Supplementary note: stepwise mutation of a minibinder against a phage gp6-like head-tail connector protein

The target is a gp6-like head-tail connector protein from Sphingobacteriaceae, and the sequence used here may be a single domain of it. The site poses a mixed chemical problem. Apolar and aromatic side chains offer greasy contact, but they sit among acidic groups, a few lysines and exposed backbone that can accept or donate hydrogen bonds. A binder has to cover the first kind of surface without leaving the second unsatisfied. All structures and effects described here are computed, expected from a structure prediction model rather than measured, and may not reflect real binding.

The target sequence is: MTTKEILKLYKIEMIIEQVNGYKIKNFIGGGDMEPFFSLAYATADTVDEDVIPAIQHFLNGNIPPIDPDLGGIGALATIYSDAVRFHNPYNGEIEQTIPLEHFKIIALAWRDFLLH

The starting binder, a minibinder of 75 residues, is: MAEISGKTIDNARELAKANGFSLFRDKETGFLAVADIKDPSSEGKIYFASDDDLDDPDVQAKAFSAISYAMRKKQ

The predicted pose of the binder on its target:
Amino acid sequence: MTTKEILKLYKIEMIIEQVNGYKIKNFIGGGDMEPFFSLAYATADTVDEDVIPAIQHFLNGNIPPIDPDLGGIGALATIYSDAVRFHNPYNGEIEQTIPLEHFKIIALAWRDFLLH
Amino acid sequence: MAEISGKTIDNARELAKANGFSLFRDKETGFLAVADIKDPSSEGKIYFASDDDLDDPDVQAKAFSAISYAMRKKQ
């Protein structure tokens, strides 16, 4: 699937939003991915330094004894070899599961949007 | 980054209030949050920054993103 098709599948829009006259680059839709990218990983550097390496580690077949937890404020995600799972930070329940290949494409699209 | 005054965070507070939300520092966590004025329960809070300088442009941008997200969840 192309990047465009995956963004449509998850109903994601990456936009420059005017909020009370202040410009922000925002990530709209995608369930828990919205606060994850828009609040926790809102700069290209944080996506490049923290998110992409964690995804690529598992896609390369490297399975360490320690699972990477990502996020914190706004959204909490754990990366597994097959998927990313988003947890409710208050009760621990899984709210959303996303194939790791889809998550990589989404993260790269967001990084590219933030750069341009 | 251009100098961003405390006016920017005050604008975020005004926008939140105008839409039925409060922007505040949560006593239990110390984090900055947005919540429904009528129901500031822990499950309804949207945390957007920790132990932070309110003059930091990134904190101010996150405040607007959190308000935008809160408004979309209520709709």

On the target, the site combines strands carrying E17, V19, Y22, K23, I24 and I28, a helix with E34, P35, S38, L39 and A40, a loop through T43 leading to D45, T46 and E49, and a separate loop containing I73. In the starting model, the binder's second helix does much of the work: F64 lies against V19, Y22 and I24, Y69 covers E34 and P35, and R72 forms salt bridges with E17 and E34. Binder residues F31 and Y47 meet target I73 from neighboring strands, while I4 touches Y22. Each step below is compared with the parent, the best design so far.

The first step tests S5→L, in a loop near the binder's N-terminus. One would expect the S5→L variant, compared with the parent, to bind the target more tightly, by a plain margin. S5 has no steady partner, whereas L5 rests against target Y22. The pose also shifts: binder K7 now hydrogen-bonds to the backbone of K23, L15 reaches Y22 and N19 hydrogen-bonds to N20. An apolar side chain probably suits the aromatic Y22 better than a small polar one. S5→L is carried into the parent.

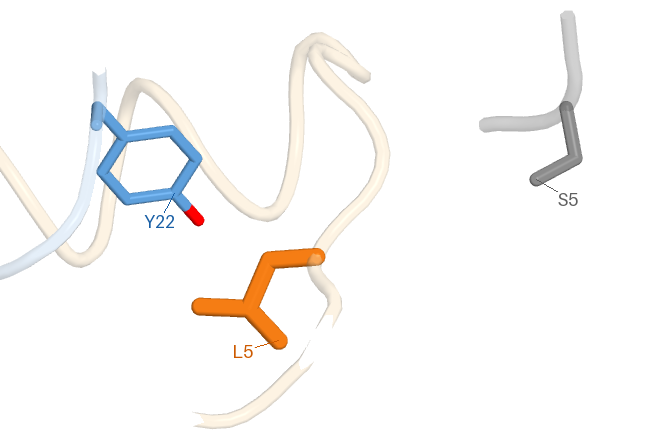
Close-up of S5→L, with the old side chain gray, the new one orange and target residue Y22 blue; the old binder is laid onto the new pose. Throughout, dashed lines are the polar contacts of just the one model drawn; a bond that most other predictions lack is treated as absent in the text.

The next step is F48→S, on the binder's third strand. Modeling suggests that, upon F48→S, the binder loses a great deal of affinity for the target. The parent's F48 makes only marginal contact with target L39 and I73, and the variant has no reliably modeled placement from which to read new contacts. So slight an interface role does not account for the size of the loss; replacing a large aromatic group with a small polar one may also harm the binder's own packing. The parent keeps F48.

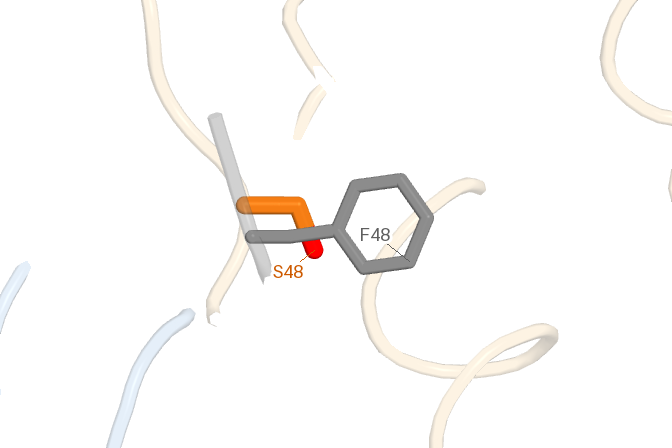
Close-up of F48→S; no target residue is close enough to be drawn.

Three mutations on the second helix come together in the following step: D58→Y, F64→W and S68→P. Together they probably impair binding, by a plain margin. In the parent, D58 hydrogen-bonds to T43 and lies against T46, F64 covers Y22 and I24, and S68 hydrogen-bonds to E17 and N26 while touching I24. The variant's pose is too uncertain to show what replaces these contacts. Proline tends to disrupt helices, so S68→P may contribute, but the three effects cannot be separated. The parent is unchanged.

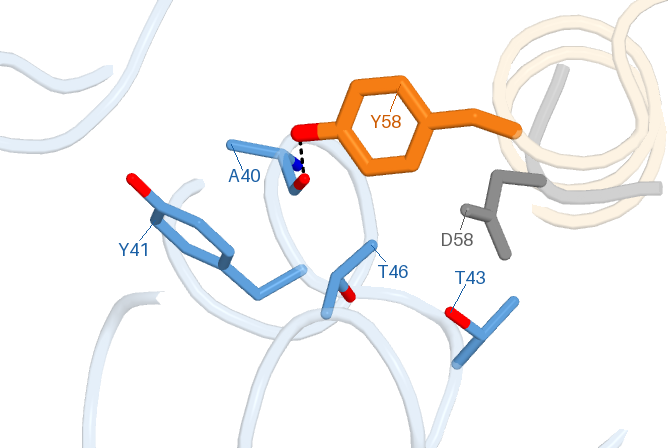
Close-up of D58→Y, with target residues A40, Y41, T43 and T46.

Another trio follows: Y47→W on the third strand, with K62→F and Y69→F on the second helix. When these are introduced into the parent, predicted binding to the target is left essentially unchanged. W47 still meets I73, and F69 still covers E34, P35 and L39. F62 spreads from A40 onto Y41 and A42, and D58 now lies against T43, but S65 gives up its hydrogen bond to the backbone of S38. Keeping an aromatic ring at positions 47 and 69 may explain why their contacts survive. The set is not adopted.

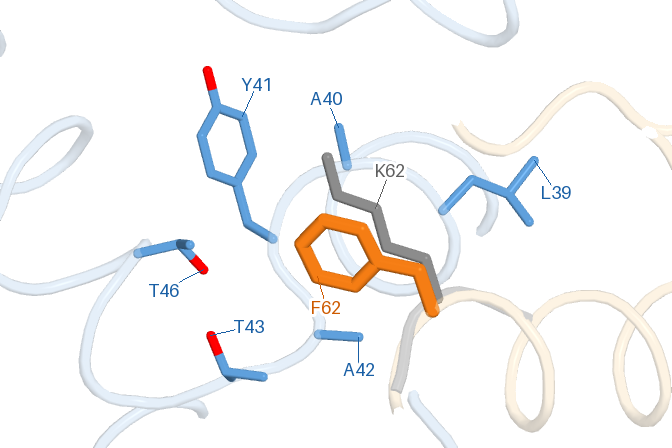
Close-up of K62→F, with target residues L39, A40, Y41, A42, T43 and T46.

Next come N11→I on the first helix, Y47→L on the third strand and S65→R on the second helix. Where this set is made, the binder's predicted affinity is preserved. I11 settles against N20, while L47 has only loose contact with L39, I73 and G74. R65 reaches further than serine, touching I24, N26 and S38 and hydrogen-bonding to the backbone of K25 and S38. The pose shifts, and K7 loses its hydrogen bond to the backbone of K23 while L15 leaves V19 and N20. Gains and losses may offset each other. The parent stays as it was.

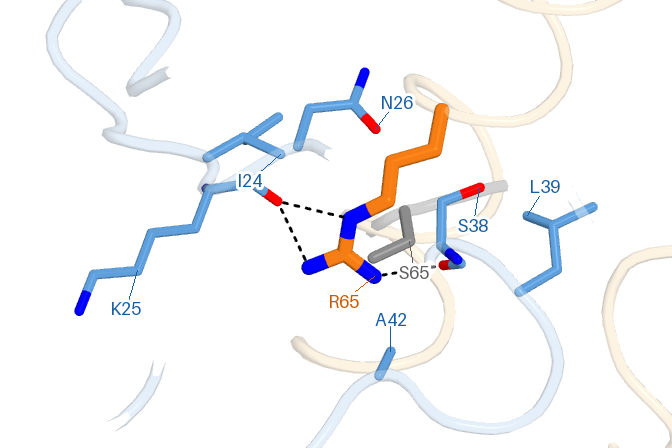
Close-up of S65→R, with target residues I24, K25, N26, S38, L39 and A42.

The next step joins G6→E in the N-terminal loop, F31→Y on the second strand and A49→V on the third. One would expect this variant, compared with the parent, to bind the target more tightly, by a plain margin. The direct contacts hardly change: residue 6 stays at the fringe of Y22, residue 31 still lies against I73, and residue 49 still only skims I73. The contacts therefore do not explain the gain, and no single mutation can be credited. All three are carried forward.

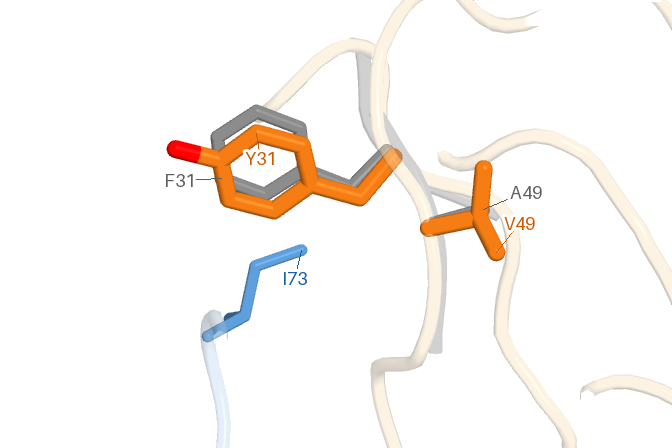
Close-up of F31→Y and A49→V, with target residue I73.

With those changes in place, K62→Q is made alone on the second helix. Modeling suggests that, upon K62→Q, the binder gains a large amount of affinity for the target. K62 lies against L39 and A40 and hydrogen-bonds to the backbone of A40. Q62 keeps that hydrogen bond and touches A40 and A42 instead. Elsewhere, T29 meets I73 and F48 meets L39, although D58 now sits near the similarly charged D45. A neutral polar side chain may suit this patch of small residues and exposed backbone better than a charged one. Q62 joins the parent.

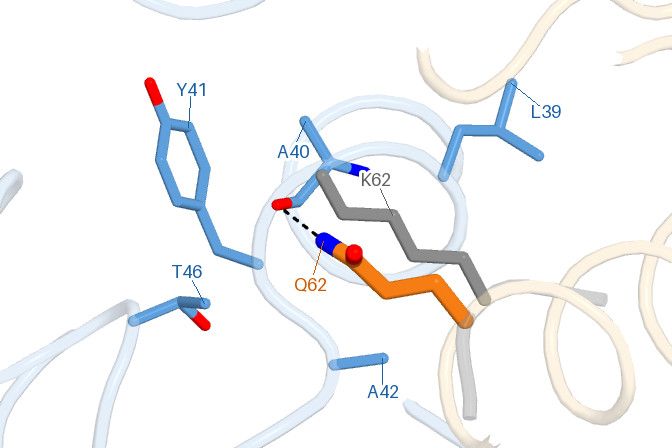
Close-up of K62→Q, with target residues L39, A40, Y41, A42 and T46.

The following step changes two loop positions and one helical position: E6→R, T29→M and S65→T. The combination probably impairs binding severely. In the parent, E6 grazes Y22, T29 rests against I73 and S65 hydrogen-bonds to the backbone of S38. No dependable pose is predicted for the variant, so the fate of these contacts is unknown. E6→R reverses a charge, but the grouping does not show whether that matters most. None of the three is kept.

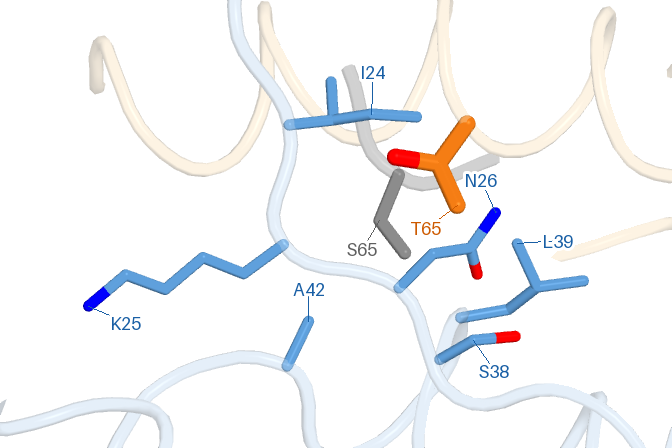
Close-up of S65→T, with target residues I24, K25, N26, S38, L39 and A42.

Y69→K is tested next, by itself, on the second helix. When Y69→K is introduced into the parent, predicted binding to the target is weakened greatly. Y69 lies over E34, P35, S38 and L39, a surface that is partly apolar. The model does not place the lysine variant with any certainty. Lysine could in principle attract E34, but it lacks the ring that covers P35 and L39, which probably matters more. The parent retains Y69.

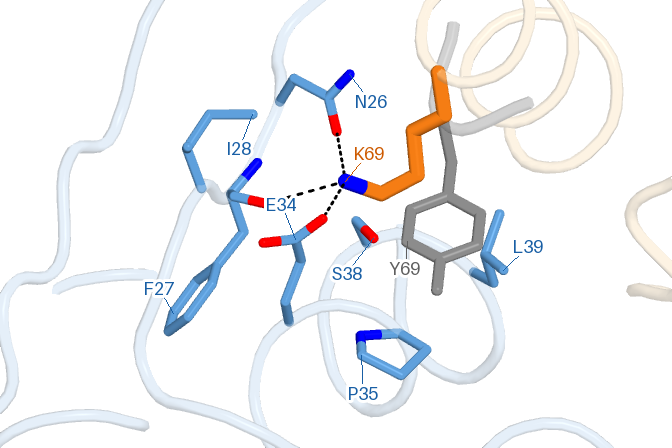
Close-up of Y69→K, with target residues N26, F27, I28, E34, P35, S38 and L39.

A subtler change is V49→L, on the third strand. Where V49→L is made, this binder's predicted affinity slips by a plain margin. V49 has only fleeting contact with target L39, and L49 has no steady contact at all. Both side chains are apolar, so the larger size of leucine may be what fits poorly, though the contacts alone say little. V49 remains.

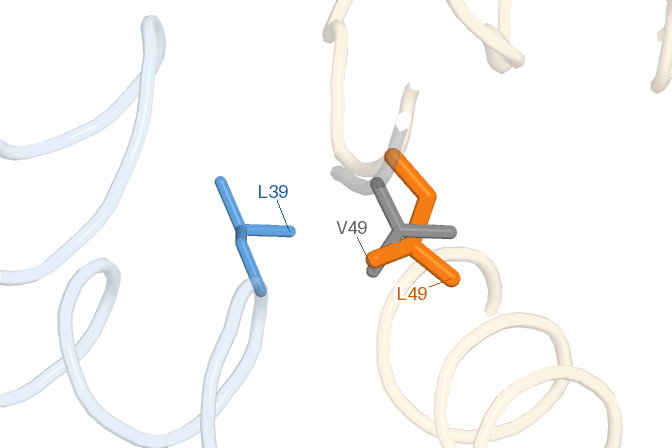
Close-up of V49→L, with target residue L39.

Three separated positions change in the next step: L5→P, F48→Y and Q62→A. One would expect this variant, compared with the parent, to bind the target more weakly, by a plain margin. P5 keeps Y22 but loses G21, Y48 moves from L39 to I73, and A62 has only faint contact with S38, L39 and A42. Contacts from I46 to L39, Y47 to I73 and F64 to I24 also disappear. New ones, from I4 to K23 and a salt bridge from K73 to E34, do not appear to compensate. Alanine cannot replace glutamine's side-chain hydrogen bond to the backbone of A40, one likely cost among several. The parent stands.

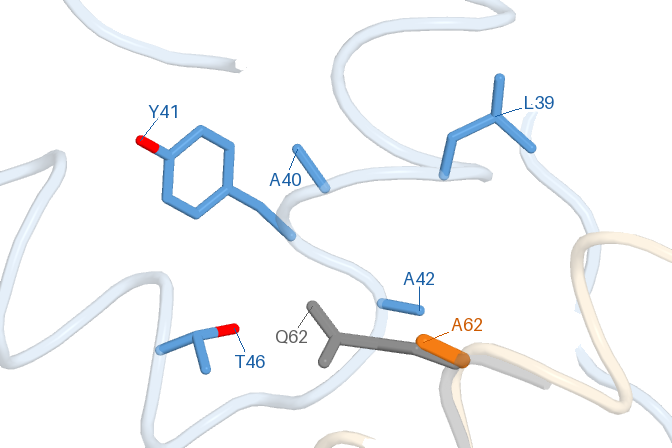
Close-up of Q62→A, with target residues L39, A40, Y41, A42 and T46.

E3→P alters the binder near its N-terminus. Modeling suggests that, upon E3→P, the binder retains its affinity for the target. Neither E3 nor P3 has a steady target contact, so the loss of a negative charge here probably matters little. The mutation is not adopted, and the parent keeps E3.

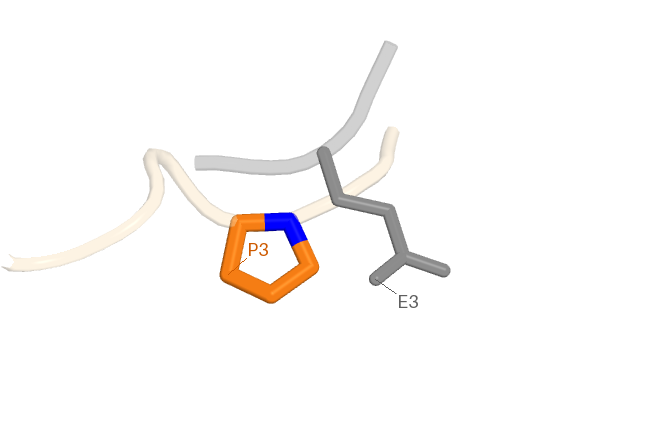
Close-up of E3→P, with the old binder laid onto the new pose; no target residue is close enough to be drawn.

Position 69 returns with an apolar replacement, Y69→L. This mutation probably impairs binding severely. L69 still touches E34 and L39 but no longer reaches P35 or S38. F48 also leaves L39, and R72 exchanges its hydrogen bond to N26 for a salt bridge with E17. Leucine is apolar but smaller and not aromatic, which suggests that greasiness alone does not replace the ring. Y69 stays in the parent.

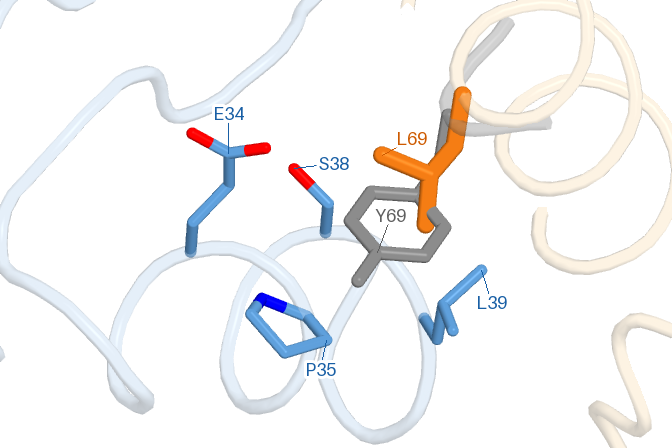
Close-up of Y69→L, with target residues E34, P35, S38 and L39.

Near the end of the same helix, R72→P is tried. When R72→P is introduced into the parent, predicted binding to the target is weakened greatly. R72 is among the busiest residues of the interface: it forms a salt bridge with E34, hydrogen-bonds to N26 and to the backbone of F27, and lies along N26 and I28. The proline variant has no trustworthy pose. Proline has no positive charge to offer E34 and may also disturb the helix. R72 is retained.

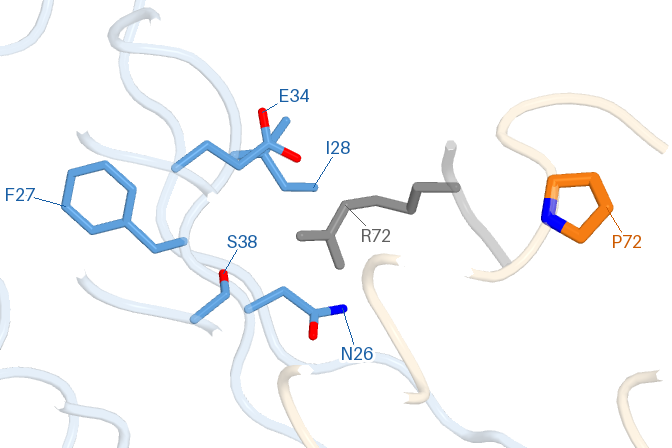
Close-up of R72→P, with the variant laid onto the earlier design's pose and target residues N26, F27, I28, E34 and S38.

The next step combines three second-helix mutations: D58→E, Q62→E and Y69→N. Where they are made, this binder's predicted affinity slips by a large margin. E58 leaves T43 and T46 for A40, E62 trades A40 and A42 for L39 and I73, and N69 has no steady target contact. T29 also loses I73, S68 loses I24 and R72 loses its hydrogen bond to N26. Losing the ring at position 69 is a plausible contributor, but the set does not isolate it. The parent is unchanged.

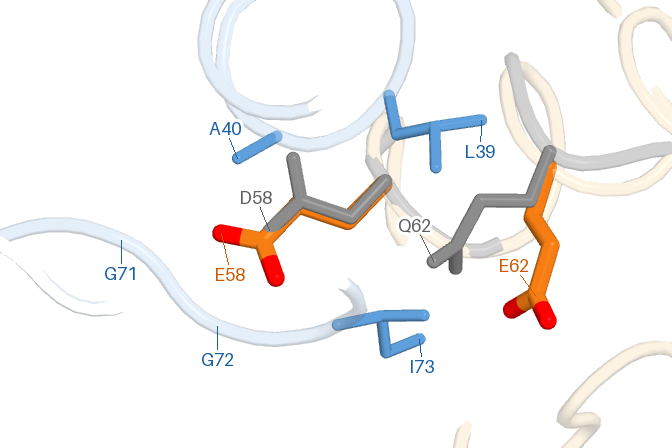
Close-up of D58→E and Q62→E, with the old binder laid onto the new pose and target residues L39, A40, G71, G72 and I73.

L5→Y and K7→L, both in the N-terminal loop, are then joined with Y69→Q. One would expect this variant, compared with the parent, to bind the target far more weakly. In the parent, L5 touches G21 and Y22, K7 lies against Y22 and hydrogen-bonds to the backbone of K23, and Y69 covers E34, P35, S38 and L39. The variant's placement is unclear. K7→L removes a side chain able to make that hydrogen bond, and Y69→Q removes a ring, but their shares are unknown. All three are set aside.

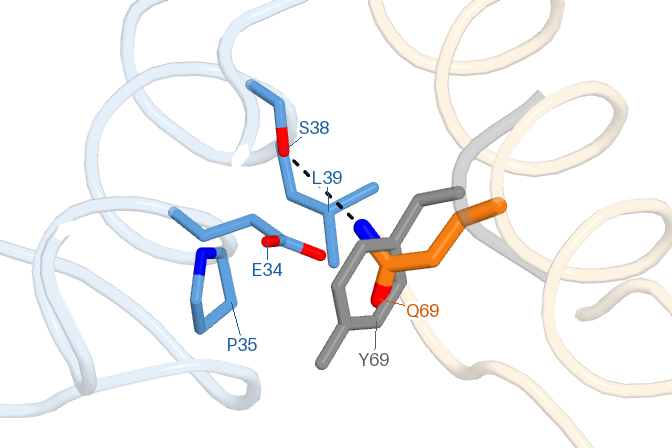
Close-up of Y69→Q, with target residues E34, P35, S38 and L39.

Another three-part step pairs L5→K with Y31→N on the second strand and F48→Y on the third. Modeling suggests that, upon these mutations, the binder loses a great deal of affinity for the target. K5 still touches Y22 but not G21, N31 has no steady partner where Y31 met I73, and Y48 turns from L39 to I73. I46 loses L39, Y47 loses I73 and S65 loses its hydrogen bond to the backbone of S38, while R72 gains a salt bridge with E17. Small, polar asparagine probably covers apolar I73 poorly, though it need not be the main cause. The parent stays in place.

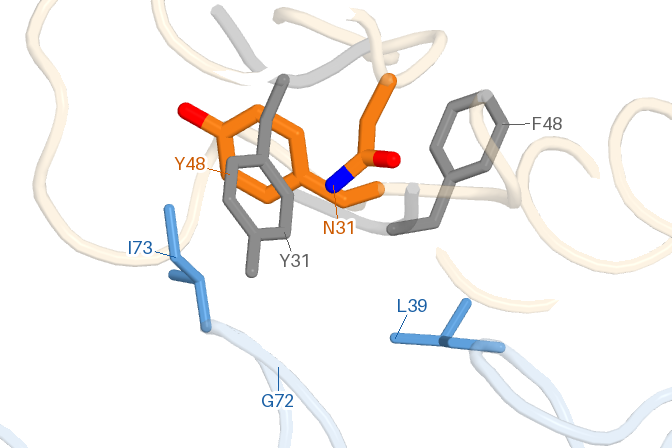
Close-up of F48→Y and Y31→N, with target residues L39, G72 and I73.

D58→E is now tested alone. The mutation probably impairs binding, by a plain margin. D58 hydrogen-bonds to T43 and lies against T43 and T46, despite having the acidic D45 and E49 nearby. E58 keeps those contacts and adds hydrogen bonds to the backbone of A42 and T43, so its local contacts do not explain the loss. Elsewhere, T29 leaves I73, S65 loses its hydrogen bond to the backbone of S38 and Y69 leaves S38. The longer acid may fit only at the expense of these neighbors. D58 is kept.

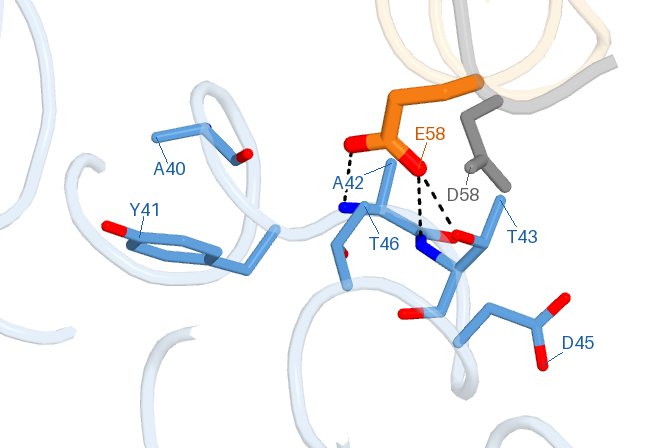
Close-up of D58→E, with target residues A40, Y41, A42, T43, D45 and T46.

The best design overall is therefore the parent reached with K62→Q, which carries S5→L, G6→E, F31→Y, A49→V and K62→Q. It is predicted to bind far better than the starting binder, and its interface is modeled with confidence. Its sequence is: MAEILEKTIDNARELAKANGFSLFRDKETGYLAVADIKDPSSEGKIYFVSDDDLDDPDVQAQAFSAISYAMRKKQ

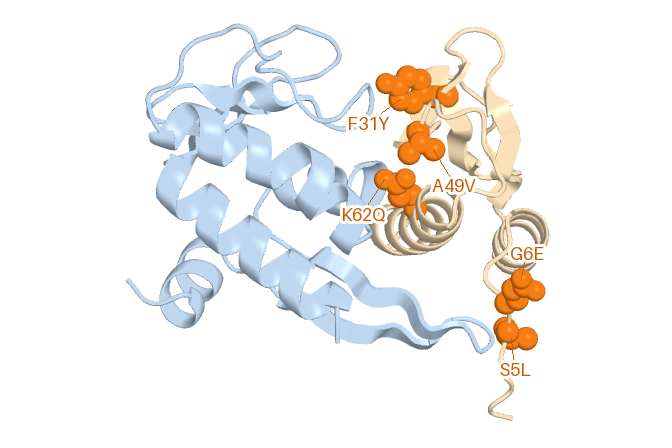
The whole final complex, with the target pale blue, the binder pale orange and the side chains that differ from the start shown as orange spheres.

Taken together, the predictions favor a binder whose second helix carries most of the interface. Position 69 calls for an aromatic side chain over target E34, P35, S38 and L39: lysine and leucine each cost a great deal alone, asparagine and glutamine appear only in sets that fail, and phenylalanine is tolerated within a neutral set. Position 72 favors arginine, which can answer E34 while lying along N26 and I28, although proline is the only replacement tried. At position 62, neutral glutamine is favored over lysine beside A40 and A42; alanine and glutamate appear only in weaker combinations. At position 58, aspartate is preferred to the longer glutamate near T43 and T46.

Around these, the predictions favor leucine over serine at position 5, against Y22. Proline, tyrosine and lysine there occur only in weaker sets, so their own effects remain open. Position 48 favors phenylalanine: serine is very costly alone, and tyrosine appears only in sets that weaken binding. Valine is preferred to leucine at position 49. An aromatic residue at position 31 suits I73, with the preference for tyrosine over phenylalanine unproven because it arrived in a group. Position 47 seems more forgiving, since tryptophan and leucine both occur in neutral sets, and position 3 tolerates proline.

What the predictions advise against is a charged or merely greasy replacement for the ring at position 69, a small polar residue at position 48, and proline at position 72. Proline at position 68 is also suspect, though it was tried only in company. Extra local contacts are not a sufficient guide either: glutamate at position 58 gains hydrogen bonds and is still predicted to bind less well.